# Sequence changes in a nanobody directed at a HalOD1 output domain-containing protein

The target is a HalOD1 output domain-containing protein from an unclassified *Halogeometricum*.

Target sequence: MSDNHSTATPSPRTSSENIMYEIVATVAEAKGCDPTSLRPIAEVMNTEAVETVLSNPEVSISLGFEYEGGLVRVSEAGVEYEVTDE

Starting nanobody, numbered sequentially: QVQLVESGGGSVQAGGSLRLSCAASGYTDSIKTYGWFRQAPGKEREGVAALSVRRGTTYYADSVKGRFTVSLDNAKNTVYLQMNSLKPEDTALYYCAAKSFVSLSGSAFNNMQYWGQGTQVTVSA

All structures and outcomes described here are computed, and none rests on a binding measurement.

## Asparagine 110 to arginine

The starting design is the first template, the best design so far. Its Asn110, in CDR3, rests against target Ala77 and hydrogen-bonds to that residue's backbone. The arginine variant is predicted to bind less strongly and is set aside. It has no reliable pose, but a long, charged side chain may fit poorly so close to the target backbone.

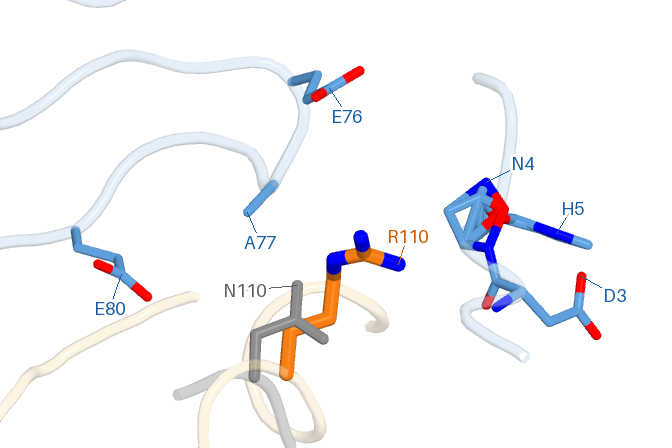
Asparagine 110 to arginine near target Glu76, Ala77 and Glu80, with the old side chain gray, the new one orange and target residues blue. In every panel, a dashed line is a polar contact in that particular model; a bond that most other predictions lack is treated as absent in the text.

## Valine 102 to lysine

Binder Val102, in CDR3, contacts target Glu29 and Ala30 and forms a backbone hydrogen bond with target Tyr81. With lysine here, predicted binding falls sharply, and the template stays. No dependable pose emerges. The site probably suits a compact, nonpolar group, even with a glutamate nearby.

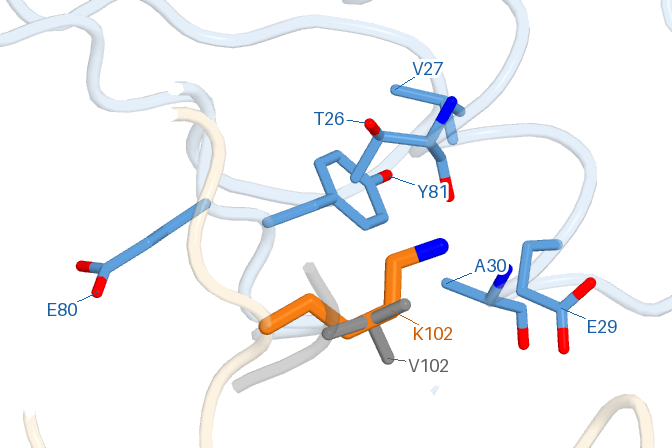
Valine 102 to lysine, overlaid on the template pose near target Glu29, Ala30 and Tyr81.

## Serine 52 to isoleucine

In CDR2, binder Ser52 touches and hydrogen-bonds to Glu29 of the target helix. Our model estimates that isoleucine boosts binding greatly, and this variant becomes the template. The pose shifts, and Ile52 keeps the contact without the hydrogen bond. Covering the nonpolar stem of the glutamate may be worth more than bonding to it from this position.

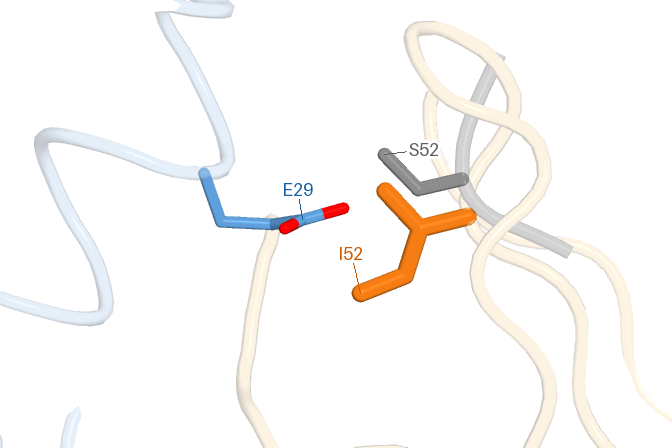
Serine 52 to isoleucine beside target Glu29.

## Isoleucine 52 to lysine, valine 102 to glutamate and glycine 106 to asparagine

Binder Ile52 lies against target Glu29, Val102 contacts target Glu29, Ala30 and Tyr81, and Gly106 has no steady partner. In silico, the three changes should lower affinity greatly, so none is kept. The pose is uncertain. Placing charges at two nonpolar contacts is a plausible cause, although the individual effects cannot be separated.

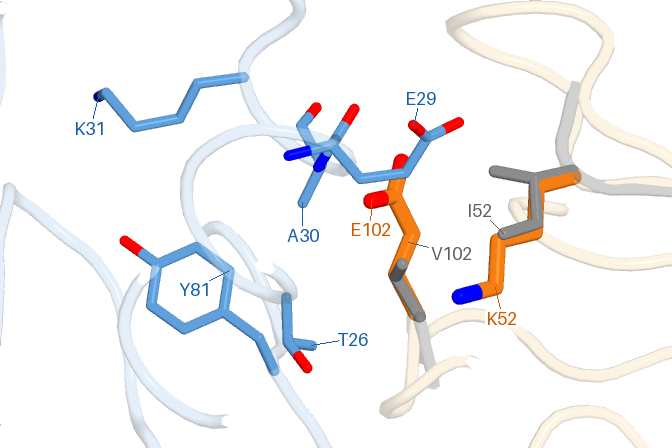
Valine 102 to glutamate and isoleucine 52 to lysine, overlaid on the template pose near target Glu29, Ala30 and Tyr81.

## Threonine 33 to arginine, isoleucine 52 to glycine and asparagine 110 to arginine

Binder Thr33, in CDR1, makes no lasting contact, whereas Ile52 meets target Glu29 and Asn110 bonds to the backbone of target Ala77. When these changes enter the template, predicted binding is much weakened, and they are discarded. No pose is trustworthy. Glycine removes the side chain that covers Glu29, and Arg110 is unfavorable alone in the starting design, so either may contribute.

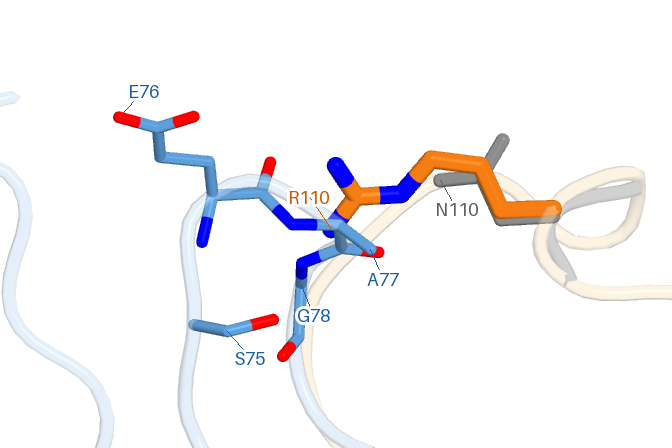
Asparagine 110 to arginine, overlaid on the template pose near target Glu76, Ala77 and Gly78.

## Arginine 54 to alanine, arginine 55 to glycine and serine 105 to glycine

Binder Arg54, in CDR2, contacts target Lys31 and Gly32, bonding to the Lys31 backbone. Its neighbor Arg55 forms a salt bridge with target Glu29 and bonds to the backbone of Gly32 and Cys33. Binder Ser105 has no steady contact. The variant is predicted to bind about as strongly as the template, which is retained.

In the shifted pose, Ala54 still touches target Lys31 and Gly105 remains unengaged. Binder Gly55 and Thr57 gain backbone hydrogen bonds to target Glu29, while Asn110 loses its bond to Ala77. The new backbone bonds may offset the lost arginine contacts.

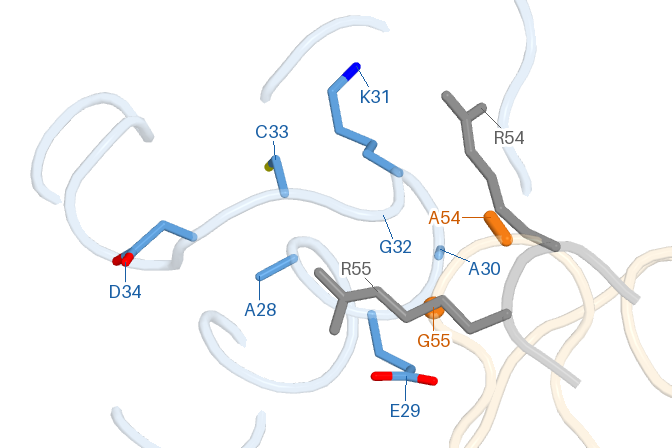
Arginine 55 to glycine and arginine 54 to alanine beside target Glu29, Lys31, Gly32 and Cys33.

## Asparagine 111 to arginine

Binder Asn111, in CDR3, hydrogen-bonds to Glu80 on a target strand. With arginine in its place, predicted binding goes up, and the variant becomes the template. The pose adjusts, and Arg111 lies against target Ala77 and Glu80, forming a salt bridge with the latter. This charge pairing apparently outweighs any repulsion from nearby target Arg73.

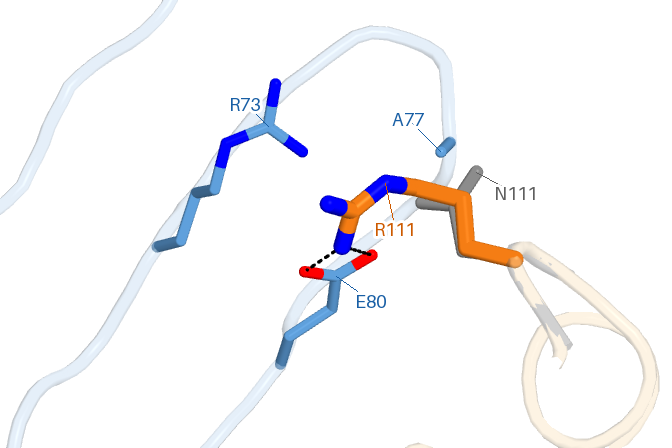
Asparagine 111 to arginine among target Arg73, Ala77 and Glu80.

## Arginine 54 to aspartate, threonine 57 to aspartate and serine 107 to phenylalanine

Binder Arg54 bonds to the backbone of target Lys31, Thr57 to target Glu29, and Ser107 to the backbone of target Ala77. Our model estimates that the combination diminishes binding severely, and it is dropped. No reliable pose is found. The aspartates may be repelled by this acidic target, and the phenylalanine side chain cannot reproduce serine's hydrogen bond.

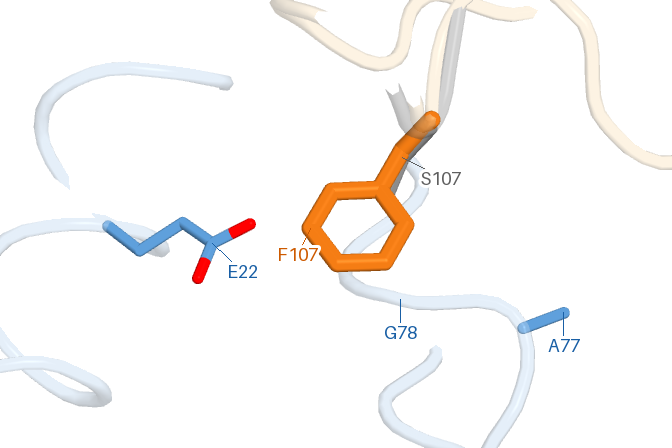
Serine 107 to phenylalanine, overlaid on the template pose near target Glu22, Ala77 and Gly78.

## Serine 100 to threonine

Binder Ser100, in CDR3, hydrogen-bonds to target Glu82. In silico, threonine should leave affinity about the same, and the template keeps serine. Although the pose moves, Thr100 makes the same bond. The shared hydroxyl seems to be the useful feature, with the extra methyl merely tolerated.

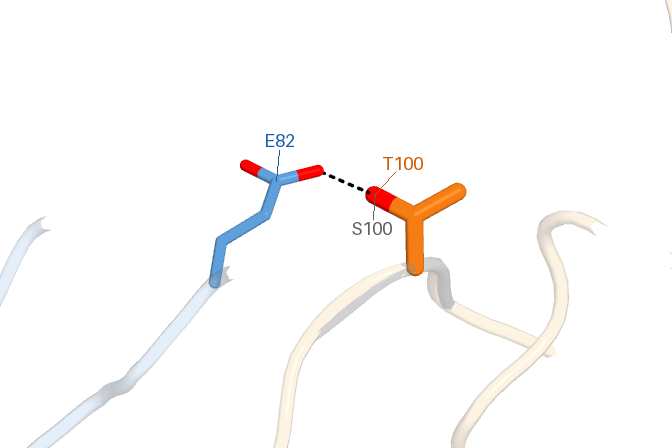
Serine 100 to threonine beside target Glu82, with the template overlaid on the new pose.

## Arginine 111 to tryptophan

Binder Arg111 contacts target Ala77 and pairs with Glu80. When tryptophan replaces it, predicted binding is greatly weakened, so arginine stays. In a shifted pose, Trp111 touches both residues but forms no salt bridge. Binder Ser100 also loses its bond to target Glu82, while Arg55 regains a salt bridge with Glu29. Bulk alone appears to be a poor substitute for a polar partner to Glu80.

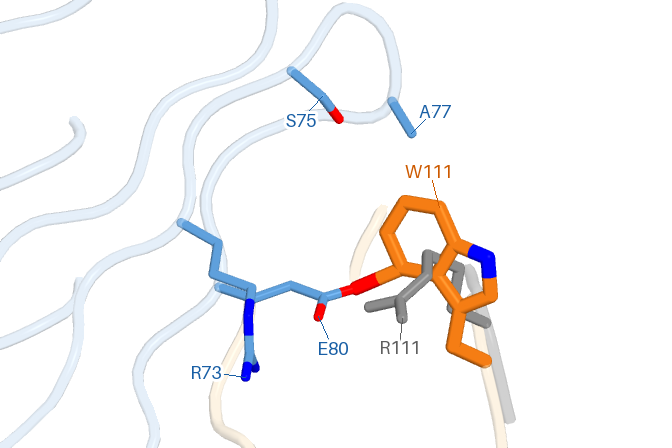
Arginine 111 to tryptophan among target Arg73, Ala77 and Glu80.

## Arginine 55 to histidine

Binder Arg55 lies along target Gly32 and Cys33, hydrogen-bonding to the backbone of both. The histidine variant is predicted to bind far less strongly and is not adopted. The pose shifts, leaving His55 touching only Gly32. Histidine probably lacks the reach for arginine's bonds, and it does not make the compensating backbone bond to Glu29 seen with glycine.

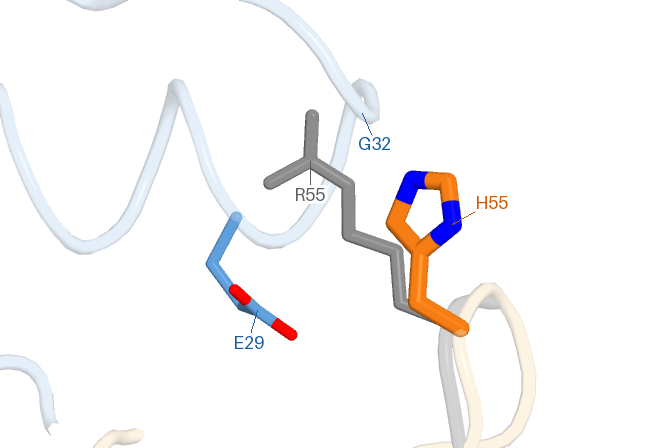
Arginine 55 to histidine near target Glu29 and Gly32, with the template overlaid on the new pose.

## Valine 102 to isoleucine

Binder Val102 sits against target Ala30 and pairs its backbone with Tyr81. With isoleucine, predicted binding goes down, and valine is retained. Both interactions persist. Elsewhere, binder Lys32 and Arg55 gain salt bridges with target Glu86 and Glu29 respectively, and Arg55 loses contact with Cys33. These contacts do not explain the decline, though the site may be too tight for an extra carbon.

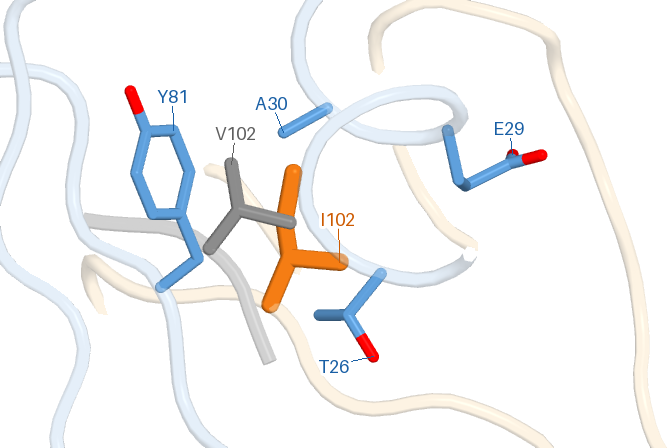
Valine 102 to isoleucine among target Thr26, Glu29, Ala30 and Tyr81.

## Isoleucine 52 to lysine

Binder Ile52 rests on target Glu29. Our model estimates that lysine alone diminishes binding greatly, and the template stands. No credible pose supports the salt bridge that the opposite charges might suggest. Together with the gain from serine to isoleucine, this implies a preference for nonpolar packing here.

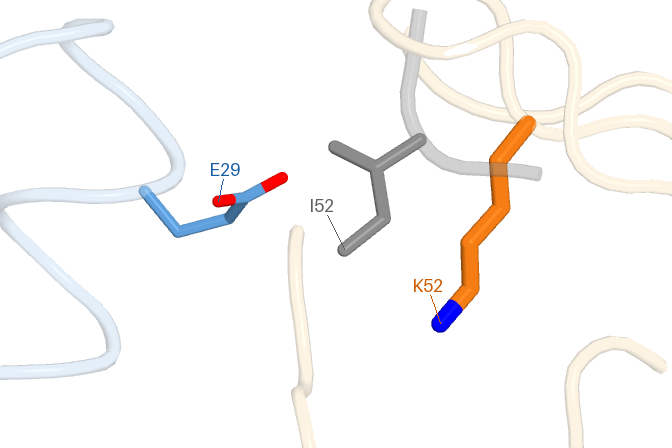
Isoleucine 52 to lysine beside target Glu29.

## Arginine 55 to tyrosine, valine 102 to asparagine and leucine 104 to lysine

Binder Arg55 bonds to target Gly32 and Cys33, Val102 meets target Ala30 and Tyr81, and Leu104 covers Ala25, Thr26 and Glu29 of the target helix. In silico, these changes should lower affinity markedly, and none is carried forward. The pose is unresolved. Making two nonpolar CDR3 contacts polar is probably costly, though tyrosine may share responsibility.

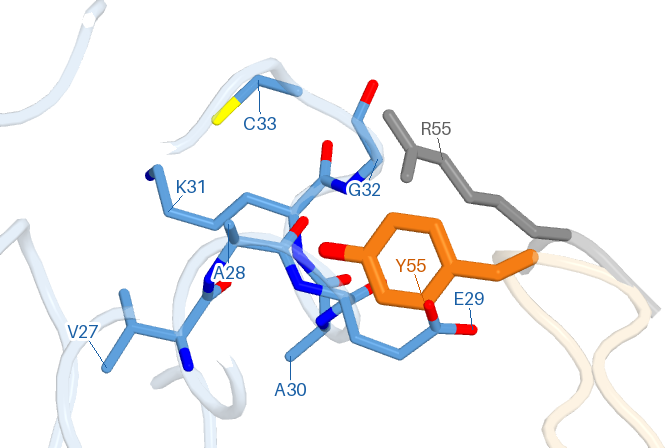
Arginine 55 to tyrosine, overlaid on the template pose near target Glu29, Gly32 and Cys33.

## Lysine 32 to alanine, arginine 55 to glycine and serine 100 to threonine

Binder Lys32, in CDR1, has no steady contact, Arg55 bonds to target Gly32 and Cys33, and Ser100 bonds to target Glu82. When all three changes are introduced, predicted binding improves, and the variant becomes the template.

Binder Ala32 remains unengaged and Thr100 keeps the Glu82 bond. As the pose shifts, binder Gly55, Gly56 and Thr57 all gain backbone hydrogen bonds to target Glu29, and Arg54 gains a salt bridge with Glu86. Binder Asn110 loses its bond to target Ala77, and Arg111 its contact there. Glycine may let CDR2 settle around Glu29, but no single change can be credited: Thr100 is neutral alone, and Gly55 also appears in a neutral combination.

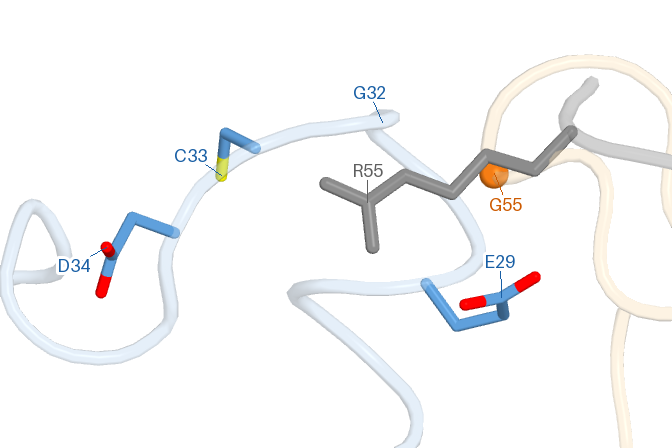
Arginine 55 to glycine near target Glu29, Gly32 and Cys33.

## Glycine 55 to alanine, valine 102 to phenylalanine and serine 103 to asparagine

Binder Gly55 pairs its backbone with target Glu29, Val102 contacts target Thr26, Ala30 and Tyr81, and Ser103 bonds to the backbone of target Val79. The variant is predicted to bind far less strongly, so the template is unchanged. It yields no reliable pose. Each change enlarges a residue close to the target backbone, making crowding a likely, though unisolated, cause.

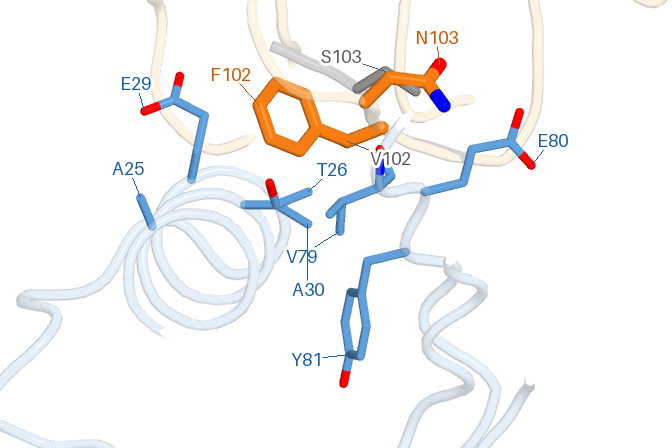
Valine 102 to phenylalanine and serine 103 to asparagine, overlaid on the template pose near target Thr26, Ala30, Val79 and Tyr81.

## The resulting design

The best design carries five changes: lysine 32 to alanine, serine 52 to isoleucine, arginine 55 to glycine, serine 100 to threonine and asparagine 111 to arginine. It is predicted to bind far more strongly than the starting nanobody, with a confidently modelled interface.

Final sequence: QVQLVESGGGSVQAGGSLRLSCAASGYTDSIATYGWFRQAPGKEREGVAALIVRGGTTYYADSVKGRFTVSLDNAKNTVYLQMNSLKPEDTALYYCAAKTFVSLSGSAFNRMQYWGQGTQVTVSA

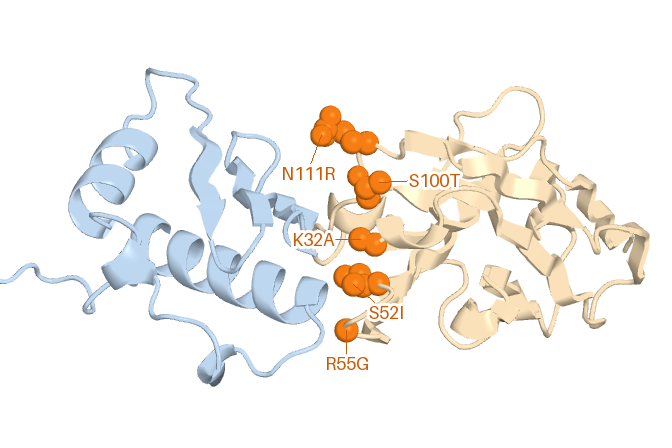
The final complex, with the target pale blue, the binder pale orange and side chains that differ from the start as orange spheres.

## What the predictions favor

Around Glu29 of the target helix, the predictions favor nonpolar packing from binder Ile52 and hydrogen bonds from the backbone of Gly55, Gly56 and Thr57, assisted by the Thr57 hydroxyl. Position 55 accommodates glycine or arginine, whereas histidine fares poorly. In the final pose, binder Arg54 reaches target Glu86.

CDR3 spans the target's helix and strand. Valine is preferred at binder position 102, where it fits against target Thr26 and Ala30 and bonds through its backbone to Tyr81. Binder Leu104 covers the helix, Ser103 bonds to target Val79, and Phe101 lies on target Glu80 and Glu82, although none of these three is tested alone. The strand's glutamates favor polar partners: binder Arg111 for Glu80, and a small hydroxyl residue at position 100 for Glu82.

The predictions argue against lysine at binder position 52, larger or charged residues at 102, arginine at 110 and tryptophan at 111. Acidic residues in CDR2 are also suspect, though tested only in combination. Despite the target's many glutamates, added positive charge is favored only where it can reach one without displacing a close nonpolar contact.